# Substitutions in a minibinder against FlhC

The target is the flagellar transcriptional regulator FlhC from Burkholderiales.

Target sequence: MSARSLLEDSRQIVKAIRMIELGARLQMLQSETNLPYERLLKLYKEVAGKSPSKGQLPFSTDWFMTWQPNIHASLFYNIHTYLMKSAPIDDSDAIVKAYELYTAEVKSYGVEPMLSLTRAWRLVRFIDSGLVTAMQCRRCKGQFINHPYELEDRFVCGLCEPPARAGKARKAGAIH

Starting minibinder: MSLEEAEKEYNKLKKEAKKEIKKVKEEGEDDEETDKKIIQIMKKYAKKGPGFVPRPEVIKSLVE

Structure prediction before any mutation:
């Protein structure tokens, strides 16, 4: 067993603290930090004041394909991609920063984030593994989350073509 | 650019896009023409980097 540098250990602790503050599940902490399990548990209790939640992580890609979660997921992922292209940031730090920007942005519209930090992390890992993809919308040219083998008629994002039953703000507000 | 600069640039571009979309919606009388203008704004900002610009009314309708 080789000793880890104090500087690297400090960086990992700071990374873990921020993830805990944002509600990360233990599995994300174990995946995205190099800290031992026992240290993660101690740190979690110190930061959150309670033990980490136990329970299954969301395993399905299908949740990201429903209309509202897809819009939130696509917004988050565009921020992540932008940061990774624009700045010297590693992937884990980009997930955290993109999540902070995503939550601030949807809240500025009066909307609560549908993505937890853990779901945002799972999305990035699903894309890394090829289970989902980001595609360019045929109309607005923005990236949106889609199946990697989607048919041609599904190449328009939910902002450009909302579902027929979805209430647009003016439809929902103007009807009756 | 640095992370701090990228973050400031992102926030600046999104604020500009939000203002442009809001102005088009406030001045628009025709829903189809308003949608076309909003899509052009979204294309503009997709090329500048932040990409996926949410329309406030679509996001808000999802919480009702």
């Amino acid at each position: 067993m080789s000793a880890r540098s104090l500087l690297e250990d400090s960086r990992q602790i700071v990374k873990a603290i921020r993830m805990i503050e944002l509600g990360a599940r233990l599995q994300m902490l174990q995946s995205e930090t190099n800290l031992p399990y026992e240290r993660l548990l101690k740190l979690y209790k110190e930061v959150a004041g309670k033990s980490p939640s136990k329970g299954q992580l969301p395993f399905s890609t299908d949740w990201f394909m429903t209309w509202q979660p897809n819009i939130h997921a696509s917004l988050f992922y565009n921020i992540h991609t932008y940061l990774m292209k624009s700045a010297p940031i590693d992937d884990s730090d980009a997930i955290v920063k993109a999540y902070e920007l995503y939550t601030a942005e949807v809240k500025s519209y009066g909307v609560e984030p549908m993505l937890s930090l853990t779901r945002a992390w799972r999305l990035v890992r699903f894309i890394d593994s090829g289970l989902v993809t980001a595609m360019q919308c045929r109309r607005c040219k923005g990236q949106f989350i889609n199946h990697p083998y989607e048919l041609e008629d599904r190449f328009v994002c939910g902002l450009c073509e909302p579902p027929a039953r979805a209430g647009k703000a003016r439809k929902a507000g103007a009807i009756h | 650019m640095s992370l701090e600069e990228a973050e400031k640039e992102y926030n600046k571009l999104k604020k500009e896009a939000k203002k442009e979309i809001k102005k088009v919606k406030e001045e628009g009388e025709d829903d189809e023409e308003t949608d076309k203008k909003i899509i052009q704004i979204m294309k503009k900002y997709a090329k500048k980097g932040p990409g996926f610009v949410p329309r406030p009314e679509v996001i808000k309708s999802l919480v009702e």

Every structure and binding outcome described here is a computational prediction, not a measurement.

## I39T

The binder substitution I39T leaves predicted binding about the same. In helix 2 of the parent, the best design so far, I39 lies against target R139 and C160. The smaller, more polar threonine only grazes R139, which suggests that these contacts contribute little. The parent is kept.

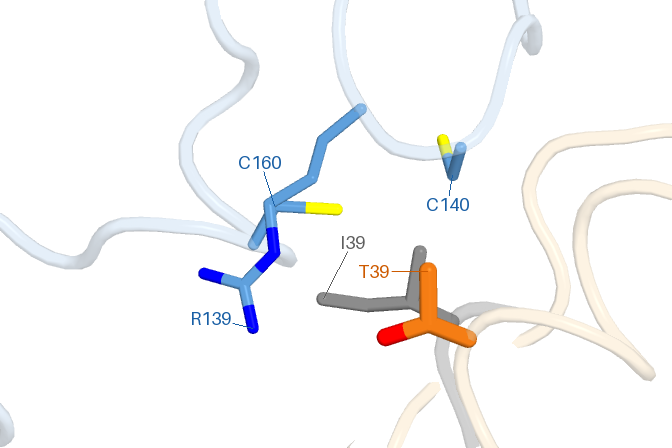
I39T beside target R139, C140 and C160, with the old side chain in gray, the new one in orange and target residues in blue. These views use one predicted model apiece and draw its polar contacts as dashes; the text follows the consensus of the predictions, so the two can differ.

## L3A

L3A gives a large predicted loss. The leucine, near the start of binder helix 1, nestles against target A87, I89 and K97. The mutant cannot be placed reliably on the target, so its contacts are unknown. Alanine is probably too short to cover this largely nonpolar patch, and L3 stays.

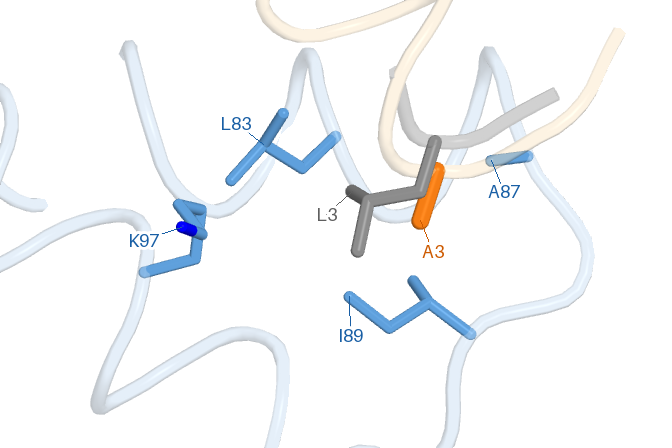
L3A with target L83, A87, I89 and K97.

## Y10F

With Y10F, computed binding goes down. The tyrosine ring in binder helix 1 rests on target I79, Y82 and L101, while its hydroxyl forms a hydrogen bond to target E105. Phenylalanine keeps the ring contacts but cannot make that bond, a plausible cost in this parent. The substitution is not carried forward.

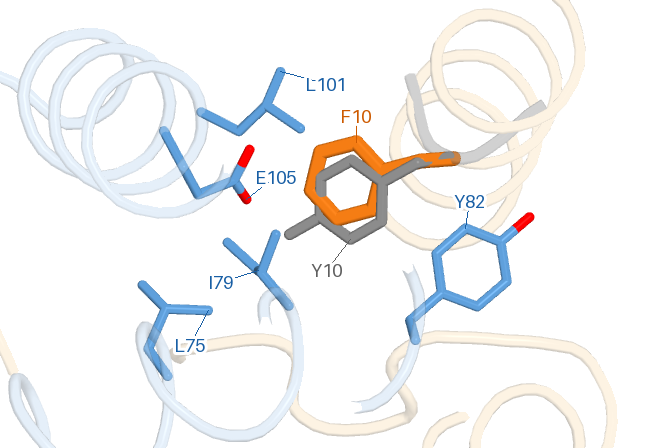
Y10F among target L75, I79, Y82, L101 and E105.

## E9D and K14P

Combining E9D and K14P makes the modelled interaction much weaker, and no dependable bound structure emerges. Both positions are in binder helix 1, where E9 only brushes target Y82 but K14 forms a salt bridge with target E105. Proline removes that positive charge and tends to break helices. It is the likelier cause, although the pair does not isolate it. Neither is kept.

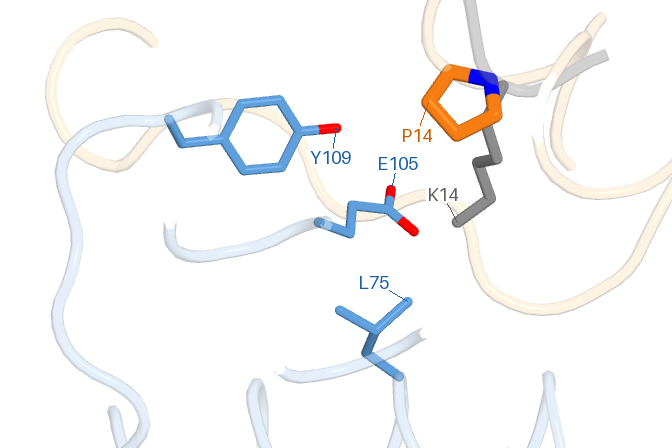
K14P near target L75, E105 and Y109.

## M1R and E7Q

The M1R and E7Q mutant is predicted to bind far more weakly. At the binder's N terminus, arginine still touches target S86, but the backbone hydrogen bond that M1 made to it disappears. In helix 1, neutral glutamine keeps the contact with target L101 while giving up the salt bridge from E7 to target K97. Either missing polar interaction could matter, and the parent stands.

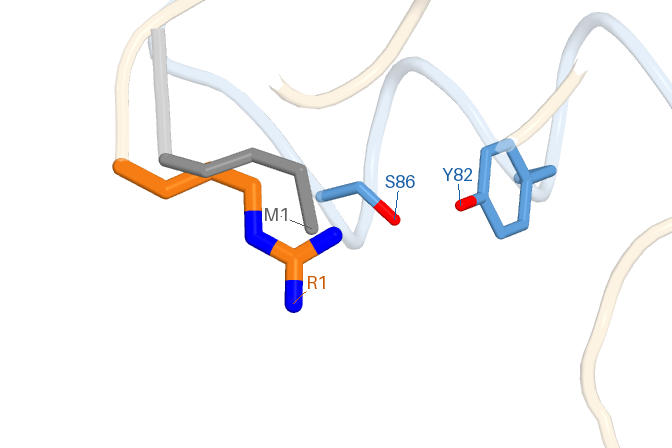
M1R beside target Y82 and S86.

## A6F and Y10I

A6F with Y10I produces a large predicted loss, leaving the binder's placement uncertain. In helix 1 of the parent, A6 lightly touches target Y82, L83, S86 and A87, so phenylalanine may crowd that surface. Isoleucine, one turn along, removes the ring that covers target I79, Y82 and L101. The two effects cannot be separated, and both substitutions are dropped.

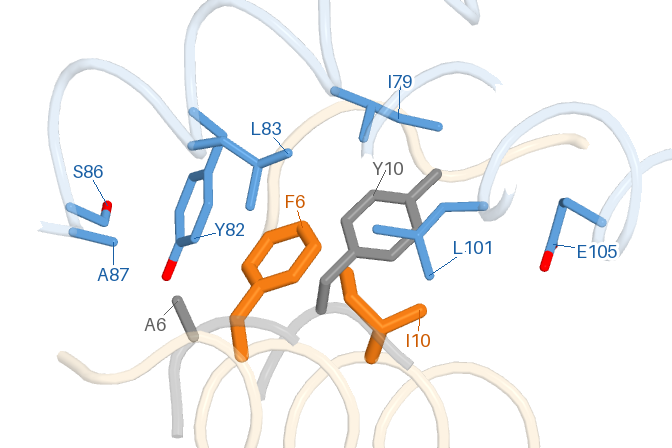
A6F and Y10I facing target I79, Y82, L83, S86, A87, L101 and E105.

## F52P

Predicted binding is stronger with F52P. In the loop between binder helices 2 and 3, F52 reaches target I71, S74, L75, N78, F144, C157 and L159. Proline covers a smaller, shifted patch formed by C140, G142 and L159. Nearby, binder P54 gains contact with target L159, and binder R55 adds a hydrogen bond to the backbone of target C160, despite approaching the like-charged target R139.

Proline restricts the backbone, so it may hold the loop in a shape that suits this surface. A large side chain is not automatically the best one. This mutant becomes the parent.

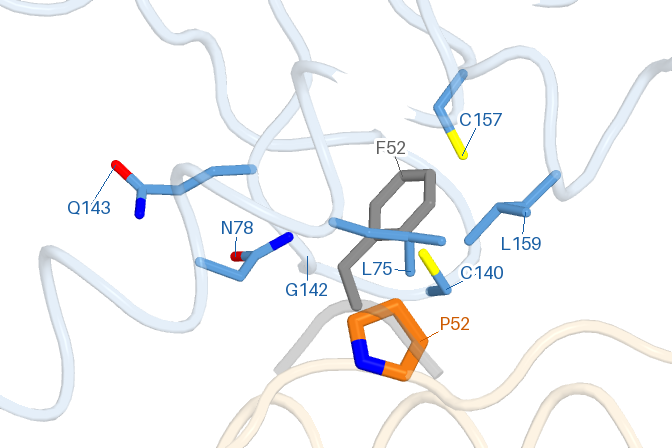
F52P with target L75, N78, C140, G142, C157 and L159.

## M42R and I59F

Together, M42R and I59F weaken the modelled interaction. In binder helix 2, arginine keeps methionine's contact with target L159 but trades C140 for H176. In helix 3, I59 touches target Y109, and phenylalanine extends to I71, H72, V106 and V111 as well. Meanwhile, binder K18 loses its hydrogen bond to target S108, and binder D35 its salt bridge to target R139. The added bulk may shift the binder, but neither substitution can be singled out. The parent is unchanged.

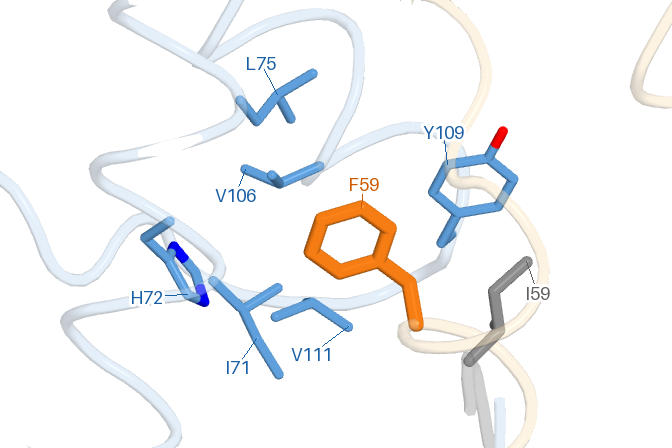
I59F among target I71, H72, L75, V106, Y109 and V111.

## G49Q and P52N

Computed binding goes down sharply with G49Q and P52N, both in the binder loop. Glutamine makes fuller contact with target Y82 than glycine did. Asparagine, however, leaves proline's site at target C140, G142 and L159 and only skims L75. The salt bridge from binder D35 to target R139 also goes. Either substitution could alter the loop's shape, and neither is retained.

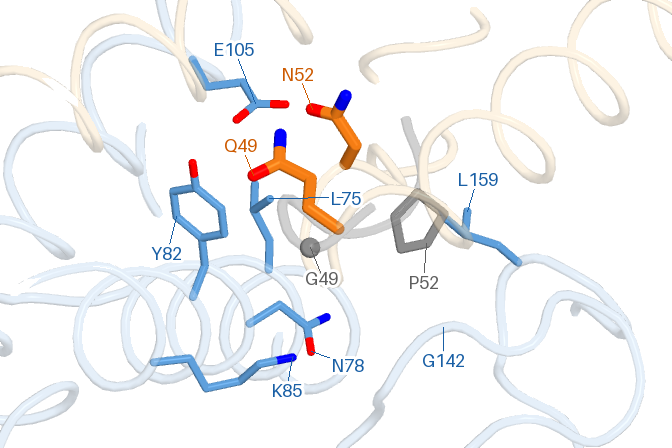
P52N and G49Q near target L75, N78, Y82, G142 and L159.

## R55K and V58I

R55K plus V58I gives a large predicted loss, with no trustworthy model of the complex. In the parent's loop, R55 makes hydrogen bonds to the backbone of target L159 and C160, and V58 in helix 3 fits against target W67 and L159. Lysine preserves charge but lacks arginine's reach and spread of hydrogen-bond donors, while isoleucine adds bulk. Either difference might explain the result, and the parent stays.

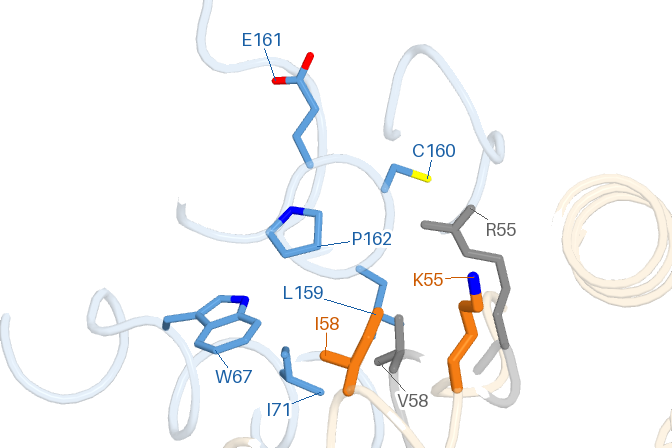
V58I and R55K with target W67, I71, L159, C160, E161 and P162.

## M42W

The M42W mutant is predicted to bind much more weakly. The flexible methionine in binder helix 2 fits against target C140 and L159, whereas tryptophan meets L159 and C160. Distant contacts change too: binder Y10 loses its hydrogen bond to target E105, and binder D35 its salt bridge to target R139. The large, rigid ring seems to reposition the binder. M42 remains.

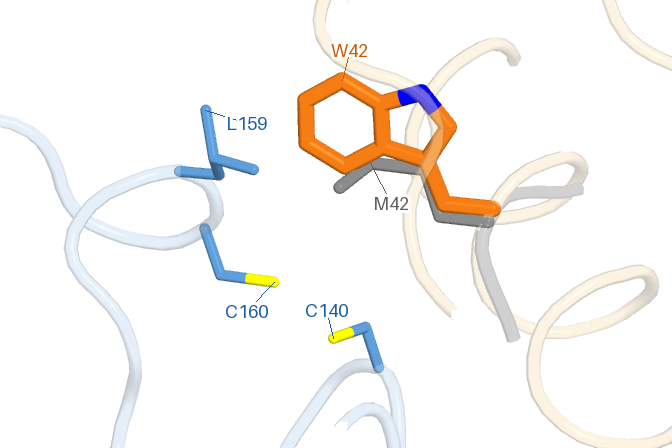
M42W against target C140, L159 and C160.

## L3I and P52G

Predicted binding is far weaker with L3I and P52G. In binder helix 1, isoleucine retains target A87 and I89 but exchanges K97 for L83. In the loop, glycine gives up target C140, G142 and L159 and makes only faint contact with N78. A more flexible loop is a reasonable explanation, though L3I may contribute. Both are discarded.

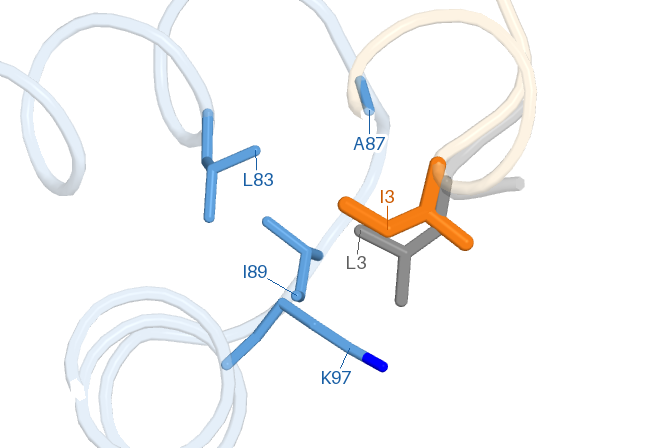
L3I with target L83, A87, I89 and K97.

## P52V

P52V alone makes the modelled interaction much weaker. Valine in the binder loop still meets target G142 and L159 but loses C140, and in helix 3 binder S61 and L62 lose contact with target W67 and V111, respectively. Since valine is nonpolar and close to proline in size, the result suggests that proline's backbone constraint matters. P52 is kept.

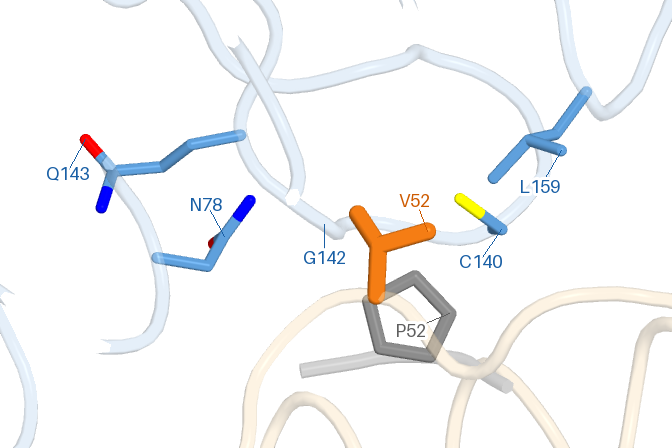
P52V near target N78, C140, G142, Q143 and L159.

## Y10F and S61A

Y10F combined with S61A brings a predicted gain. In binder helix 1, phenylalanine again keeps target I79, Y82 and L101 and forfeits the hydrogen bond to E105. In helix 3, alanine touches target W67 as serine did, and binder V53 gains contact with target Y109.

Alanine favors helices and may suit the tryptophan ring better than polar serine. It is tempting to credit S61A, because Y10F alone was a predicted loss, but that parent still had F52, so the comparison does not isolate it. Both substitutions enter the new parent.

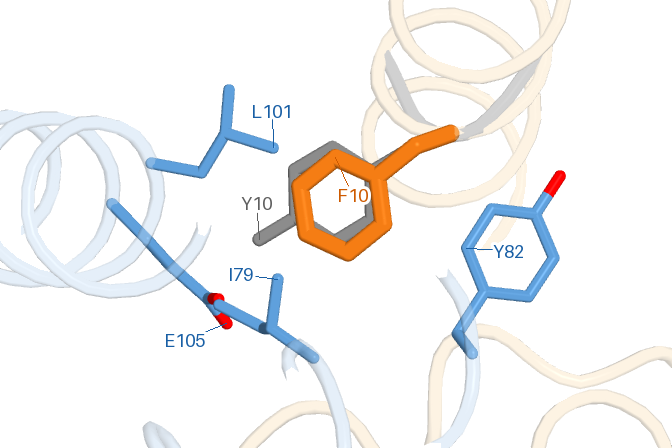
Y10F with target I79, Y82, L101 and E105.

## K43E

K43E leaves computed binding essentially unchanged. In binder helix 2, both lysine and glutamate lie against target C140 and K141. Reversing the charge might be expected to attract K141, but no salt bridge appears, which suggests that charge matters little here. The parent keeps K43.

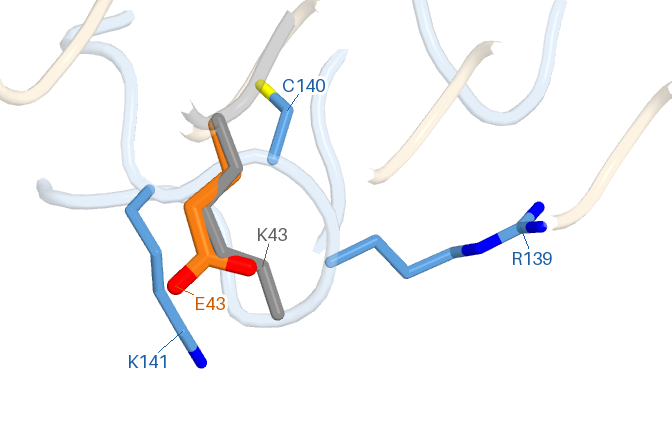
K43E beside target R139, C140 and K141.

## I59F

On its own, I59F causes a large predicted loss. The ring in binder helix 3 leaves target Y109 for I71, H72, V106 and V111. Binder P54 and P56 make new contacts with Y109, but binder V53 loses that residue, A61 loses target W67, and R55 loses its hydrogen bond to target C160. Accommodating the ring appears to disturb its neighbors, so broader contact need not mean a better fit. I59 is retained.

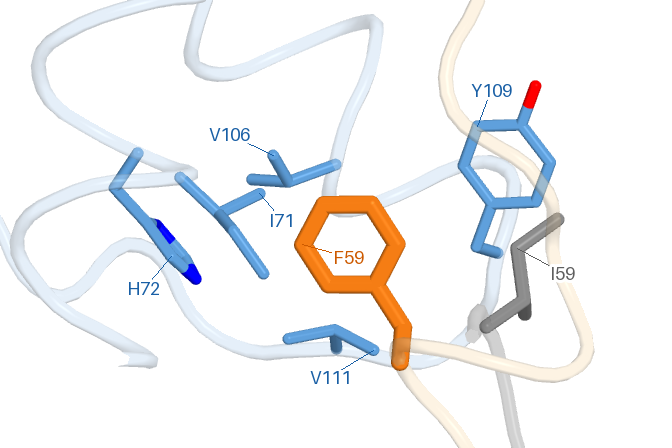
I59F with target I71, H72, V106, Y109 and V111.

## The final design

The best design carries F52P, Y10F and S61A. It is predicted to bind much more tightly than the starting minibinder, and its interface is modelled with confidence.

Final sequence: MSLEEAEKEFNKLKKEAKKEIKKVKEEGEDDEETDKKIIQIMKKYAKKGPGPVPRPEVIKALVE

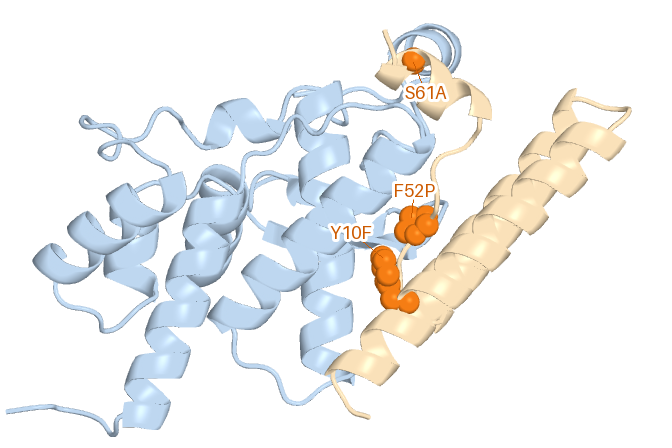
The final complex, with the target in pale blue, the binder in pale orange and side chains that differ from the start as orange spheres.

## What FlhC wants from a binder

Along binder helix 1, the predictions favor leucine at position 3 against target A87 and I89, and an aromatic ring at 10 over target I79, Y82 and L101. Binder E7 and K14 complement the charges of target K97 and E105, though each was changed only in a pair.

Around target C140, G142 and L159, the models favor a flexible nonpolar residue at binder position 42 and proline at 52, with R55 bonding to the target backbone. Helix 3 meets target W67 and Y109 through the modest nonpolar side chains V58, I59, A61 and L62. Binder positions 39 and 43 tolerate the substitutions tried.

The predictions argue against shortening L3, placing large rings at 42 or 59, and replacing P52. With less certainty, they also discourage proline within helix 1 and bulk at position 6.